The target was integration host factor subunit beta.

Target sequence: MTKSELIERLAAKQTHLMQKDVELAVKLVLDQISMALAKDDRVEIRGFGSFALHHRPARVGRNPKTGEPVEIPPKRVPHFKPGKEMRERVNANAQAEFEAEAAAAAAAKAAAAGQG

Starting minibinder sequence: MSLFEKIEKRLEYIAKEPDSQEDLDFLKDMVEIFDFIPDEFKERGLYDEGEIIEAIKYIKKFAKYLENKVNQ

Co-folded model of the target and the binder:
Amino acid sequence: MTKSELIERLAAKQTHLMQKDVELAVKLVLDQISMALAKDDRVEIRGFGSFALHHRPARVGRNPKTGEPVEIPPKRVPHFKPGKEMRERVNANAQAEFEAEAAAAAAAKAAAAGQG
Amino acid sequence: MSLFEKIEKRLEYIAKEPDSQEDLDFLKDMVEIFDFIPDEFKERGLYDEGEIIEAIKYIKKFAKYLENKVNQ
């Protein structure tokens, strides 16, 4: 799917927005993240997470053709850190499912023990 | 308030109180938008070791959680 196809689909869903406005919104989201990281700035989207550059240190690799040591230069890579609220909600749901399974098992065991 | 700020505030709200099909649809749209970020990184000379793919996977896990909740 191309960017233009995505923009058309989103505009069809947003009947109160013109397609050019949806196009601007998509470009702003993409540009704000990529341009800020290119300047080594941190980008935070509240409630969702953040993007930042992490430094990968220089290291010694090996030339696969000759086996000789080769210095690999340091590089900066994007890193995403998910937001605390999203993590906690996902974790709370998993914990509630575990506790419900444990409670159901305990109730079934108690019912079996209590039936004469 | 800019359009990006409106999107940011909606994501913040959904993270705290996800409860509707509209919230689920918005998360799915955001996943599709984020699929273009690796190409944007490449155009700016940023190396991506799959970090944005992991971010998309996290959003999809949250959307799955909400889908299950809405369909109860």

All structures and binding outcomes described here were computed, and none was measured.

## Candidate 1

I33L and R44S reshaped one hydrophobic side chain and removed a positive charge in binder helix 2. The starting design could not be placed reliably on the target, so its contacts were unknown. With these edits, the binder was expected to bind less tightly. Its placement was also uncertain, and the starting sequence remained the working design.

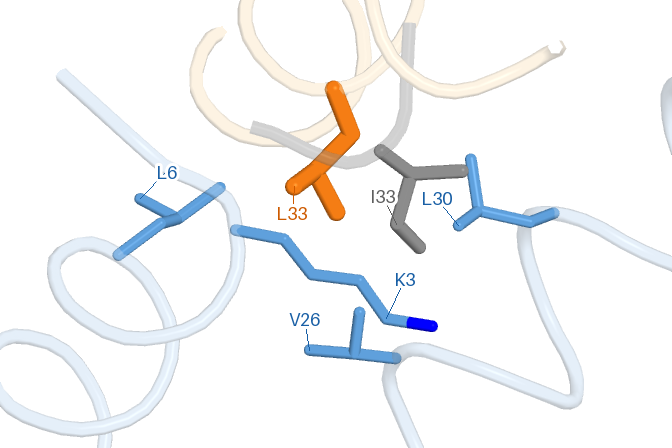
I33L in an overlay near target K3, L6, V26 and L30, with the old side chain gray, the new one orange and target residues blue. Only one of the repeated predictions is pictured each time, with dashes for its possible hydrogen bonds; the description keeps to bonds found in a majority of the models.

## Candidate 2

Y58Q and I59R put polar side chains in place of an aromatic and an aliphatic residue in binder helix 3, neither with known partners. With both introduced, predicted affinity fell. No dependable contacts emerged, though lost hydrophobic surface was a possible cause.

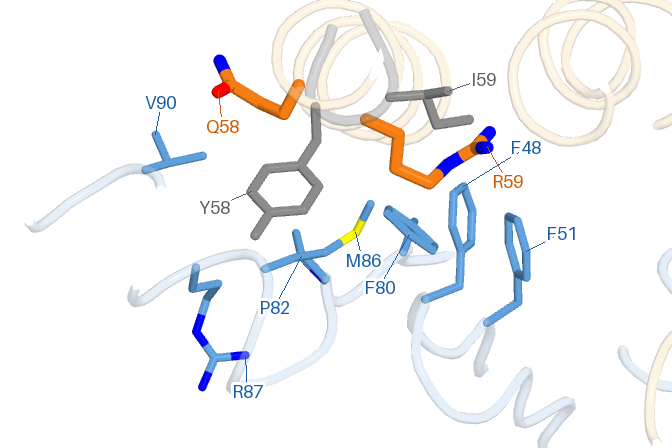
Y58Q and I59R near target F48, F80, P82, M86 and V90.

## Candidate 3

L11Y, R44T and A55M altered one residue in each binder helix, enlarging positions 11 and 55 and shortening position 44. This binder was predicted to bind more weakly than the working design. Without a reliable complex, the effects of added bulk and lost charge could not be separated.

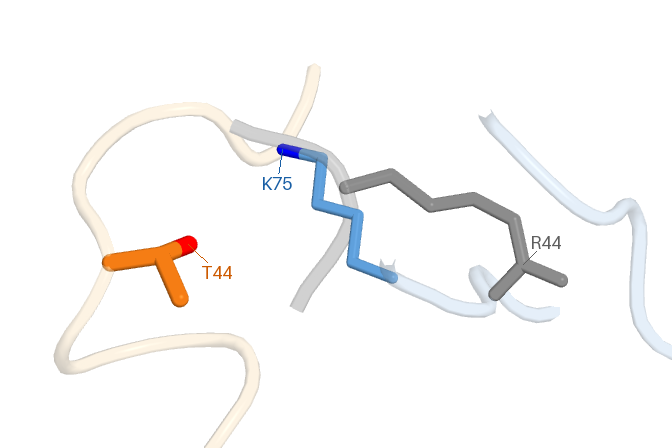
R44T in an overlay near target K75.

## Candidate 4

I33Y and R44Y replaced a branched hydrophobic residue and a flexible cationic one with phenol rings in binder helix 2. Against the target, the pair made for a worse binder in the prediction. The binding geometry stayed unresolved and offered no explanation.

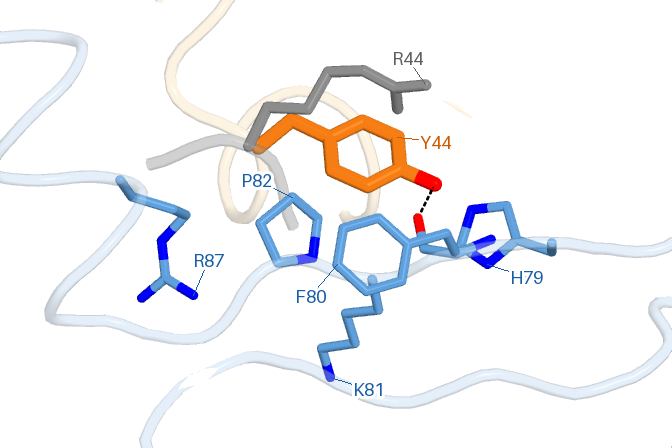
R44Y in an overlay near target H79, F80, K81, P82 and R87.

## Candidate 5

L3K and F4S made two hydrophobic residues at the start of binder helix 1 polar. The resulting complex was predicted to be looser than that of the working design. Loss of a nonpolar patch may have contributed, although no contacts could be assigned.

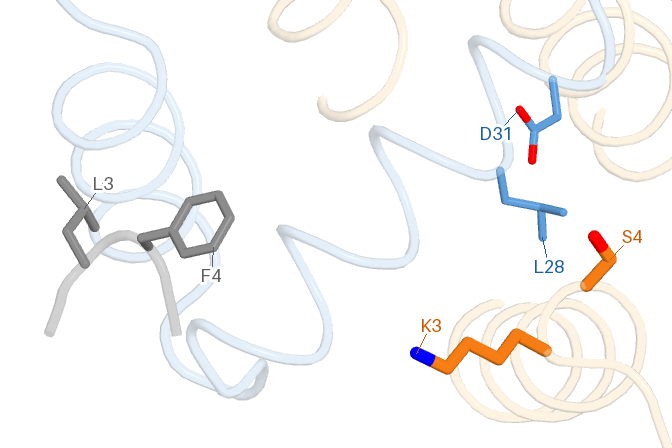
L3K and F4S in an overlay near target L28 and D31.

## Candidate 6

R44A alone trimmed the arginine in binder helix 2 to a methyl group. With this edit, the binder was expected to bind less tightly. Its orientation remained uncertain, but because alanine suits helices well, the cost more plausibly came from losing arginine's reach or polar interactions.

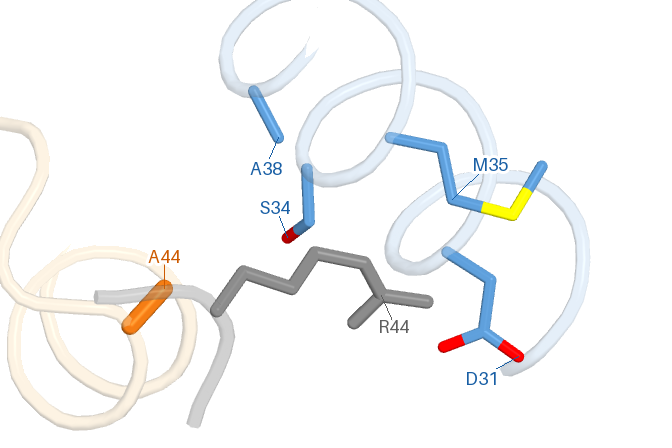
R44A near target D31, S34, M35 and A38.

## Candidate 7

F36N exchanged an aromatic ring in binder helix 2 for a small amide, and Y47F removed a hydroxyl from the following loop. Computed affinity dropped once both were introduced. The model was too uncertain to assign the loss to either edit.

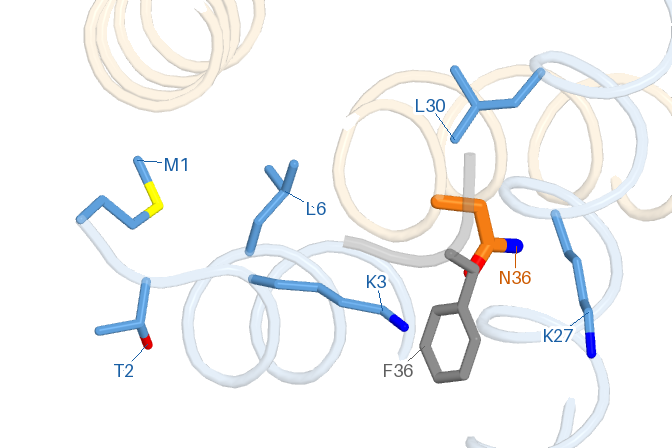
F36N near target M1, T2, K3, L6 and L30.

## Candidate 8

A15E and E17M relocated a negative charge within binder helix 1, while E40Y replaced a carboxylate in helix 2 with an aromatic ring. Predicted binding was weaker than for the working design. No trustworthy interface was available to explain why.

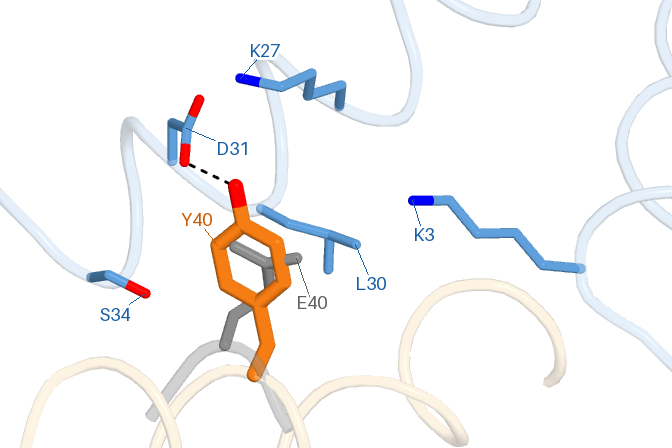
E40Y near target K3, K27, L30, D31 and S34.

## Candidate 9

L3M made a side chain in binder helix 1 more flexible, and A55R and I59F enlarged two in helix 3. Together they made for a poorer binder in the calculation. Crowding along one helical face was conceivable, but the complex was too poorly defined to show it.

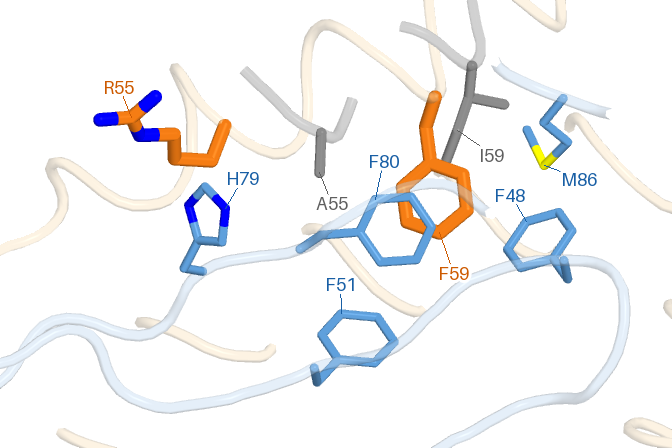
A55R and I59F near target F48, F51, H79, F80 and M86.

## Candidate 10

E17W and R44T removed charges from binder helices 1 and 2, adding a bulky indole and a short, branched alcohol. The modelled complex was likely looser, again without interpretable contacts. The working design was therefore still the starting sequence.

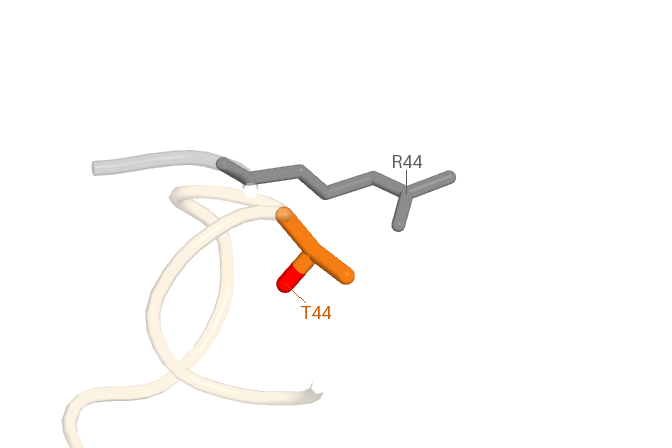
R44T in an overlay, with no target residue near enough to be drawn.

## Candidate 11

A55G removed the methyl group from an alanine in binder helix 3 whose surroundings were unknown. With A55G, the binder was expected to bind far more tightly, and the edit was carried forward.

The binder now adopted a well-defined position, with G55 just grazing target F80. Glycine usually destabilizes a helix, so the gain suggested a compensating steric benefit: the helix may need to approach the target so closely that even a methyl group interferes. The earlier candidates bearing methionine or arginine here were consistent with this, although both carried other edits.

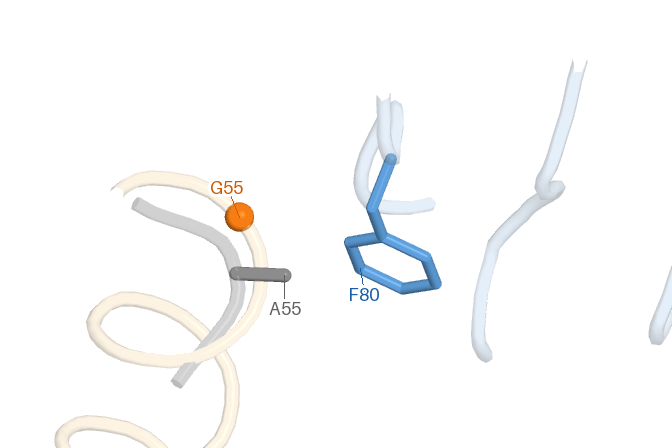
A55G beside target F80.

## Candidate 12

L27R and E40F in binder helix 2 were combined with I59R in helix 3. L27 had rested against target F48, and I59 against target F48 and F80. E40 had formed a salt bridge with target K3 and touched target L30, close to the like charge of target D31.

With these edits introduced, predicted affinity fell sharply, and none was kept. The binder no longer had a reliable placement. Burying two charged arginines against an aromatic patch was a likely cause, possibly compounded by the lost salt bridge.

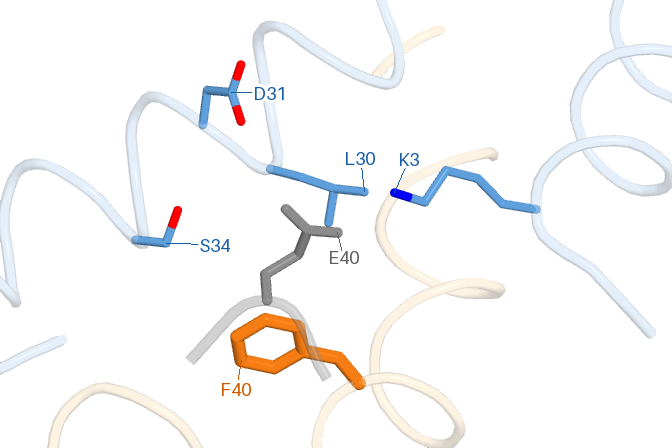
E40F in an overlay near target K3, L30, D31 and S34.

## Candidate 13

K16N and P18G changed the end of binder helix 1 and the adjoining loop. K16 had contacted target E85 and hydrogen-bonded through its backbone to target R89, against which P18 also lay. This binder was predicted to bind more strongly and became the working design.

N16 kept the contact with target E85 but not the hydrogen bond, while the backbones of binder G18 and I14 both gained hydrogen bonds to target R89. Replacing rigid proline with glycine may have let the turn settle around that arginine, although neither edit was tested alone.

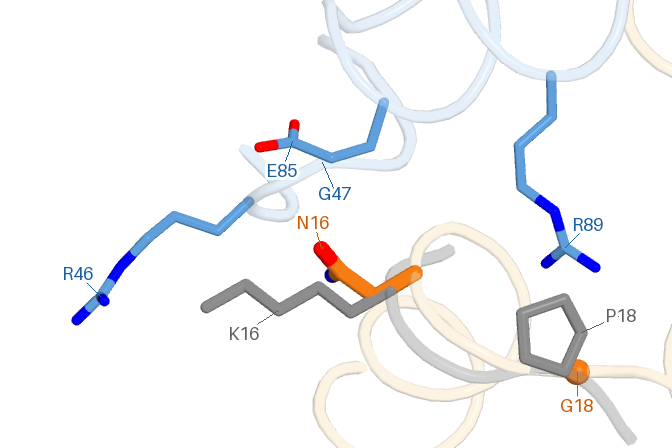
K16N and P18G near target R46, G47, E85 and R89.

## Candidate 14

N16E in binder helix 1 was paired with I52L in helix 3. N16 had touched target E85. I52 had nestled against target F51, P78, H79 and F80, sharing a backbone hydrogen bond with P78. The pair made for an essentially unchanged binder in the prediction and was not retained.

E16 still touched target E85, now bringing like charges together, and L52 kept its predecessor's contacts except target F80. These changes were apparently tolerated, though opposing effects could not be excluded.

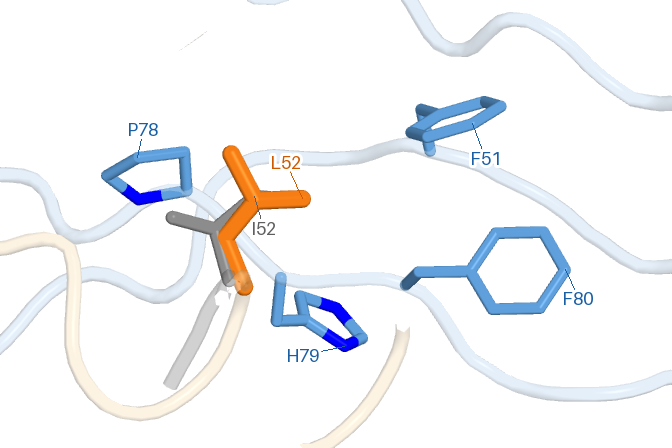
I52L near target F51, P78, H79 and F80.

## Candidate 15

A15E lengthened a residue in binder helix 1 that had sat against target G47 and F48, with its backbone hydrogen-bonded to target R89. The complex was predicted to be far looser than with the working design, and alanine was retained.

No dependable binding geometry remained. A snug, largely nonpolar site that accommodated a methyl group probably offered neither room nor solvation for a carboxylate.

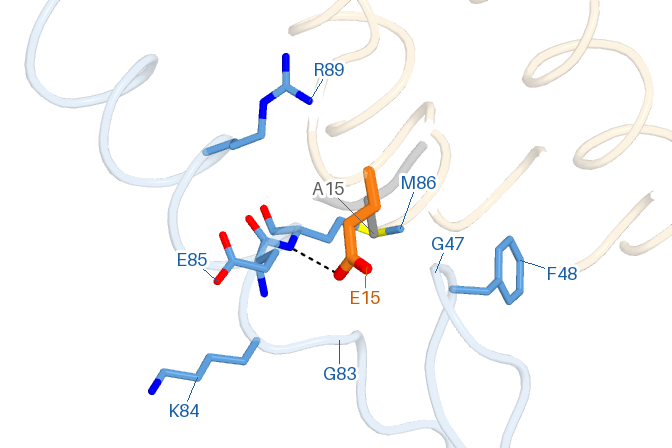
A15E near target G47, F48, E85, M86 and R89.

## Candidate 16

E8V and N16K in binder helix 1 accompanied F41L in helix 2. E8 had contacted target I45, N16 target E85, and F41 target S34, L37 and P78. With all three introduced, computed affinity rose, and this candidate became the working design.

V8 and L41 kept the same partners, while K16 traded the E85 contact for a backbone hydrogen bond to target R89. Binder E12 gained contact with target I45 and a hydrogen bond to the backbone of target R46, and binder R44 reached target A38. Binder D48 lost its salt bridge to target K75 and its contact with target V77, and binder I52 lost its backbone bond to target P78. Valine may have suited the nonpolar I45 better than glutamate, and the smaller leucine may have let the binder reseat, but no single edit could be credited.

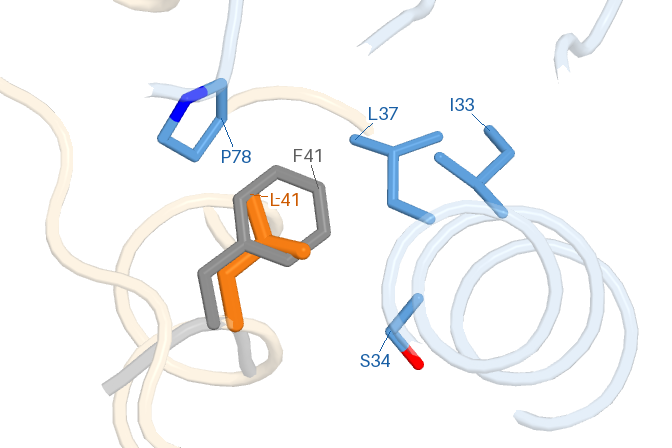
F41L near target I33, S34, L37 and P78.

## Candidate 17

L11W and I14D in binder helix 1 were combined with K69Y in helix 3. L11 had lain against target I45 and F48. The I14 backbone had hydrogen-bonded to target R89, which K69 only brushed. This binder was predicted to bind far more weakly, and the edits were dropped.

Its position on the target became uncertain. Tryptophan may have overfilled the leucine site, or aspartate may have destabilized the helix end that met target R89.

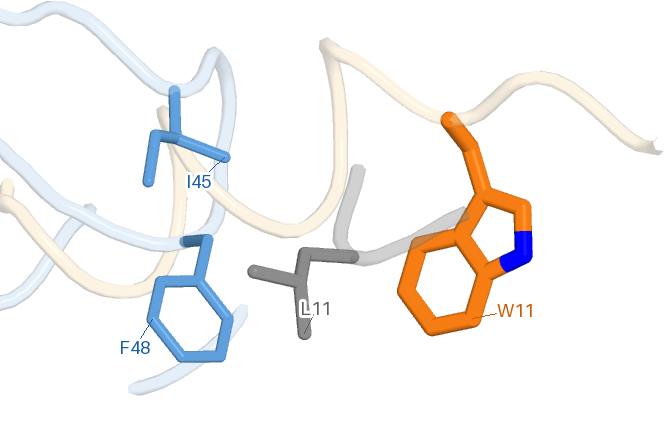
L11W in an overlay near target I45 and F48.

## Final design and target preferences

Candidate 16 was the best overall, with far stronger predicted binding than the start. It carried E8V, P18G, F41L and A55G, position 16 having returned to lysine.

Final sequence: MSLFEKIVKRLEYIAKEGDSQEDLDFLKDMVEIFDFIPDELKERGLYDEGEIIEGIKYIKKFAKYLENKVNQ

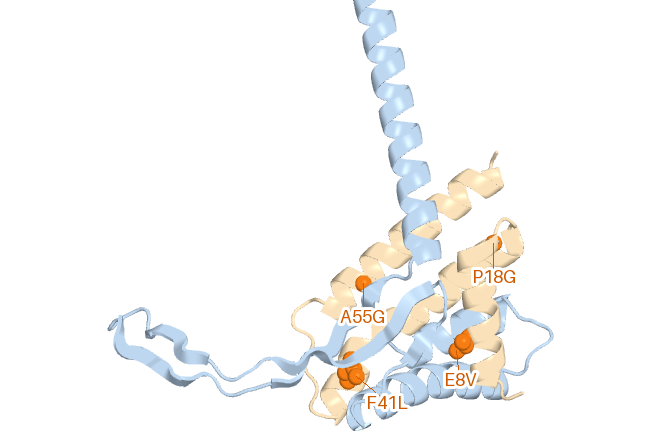
The final complex, with the target pale blue, the binder pale orange and side chains differing from the start as orange spheres.

The predictions favored a broad hydrophobic face with small residues at its tightest points. The clearest single-edit evidence supported glycine over alanine at binder position 55, beside target F80, and alanine over glutamate at position 15, against target F48.

In the final model, binder L11, L27, F34 and I59 also surrounded target F48, and binder V8 met target I45. Binder L3, F4, I7 and I33 covered the target helix around L28 and V29, while binder F36 lay against the target's N-terminus. Aliphatic binder residues L41 and I52 met target P78, and aromatic binder residues Y58 and F62 covered target M86 and V90. These preferences rested on modelled contacts and, at most, combined edits.

Among polar features, the predictions favored a binder turn at positions 14 to 18 that offered its backbone to target R89, and arginine at position 44, hydrogen-bonded to target S34. Acidic binder residues D29, E32, E40, E49 and E51 paired with target K13, R9, K3, K75 and R56, respectively. The predictions argued against placing charges beside target F48, making the hydrophobic face polar, replacing binder R44, or adding bulk at binder positions 11, 15 and 55.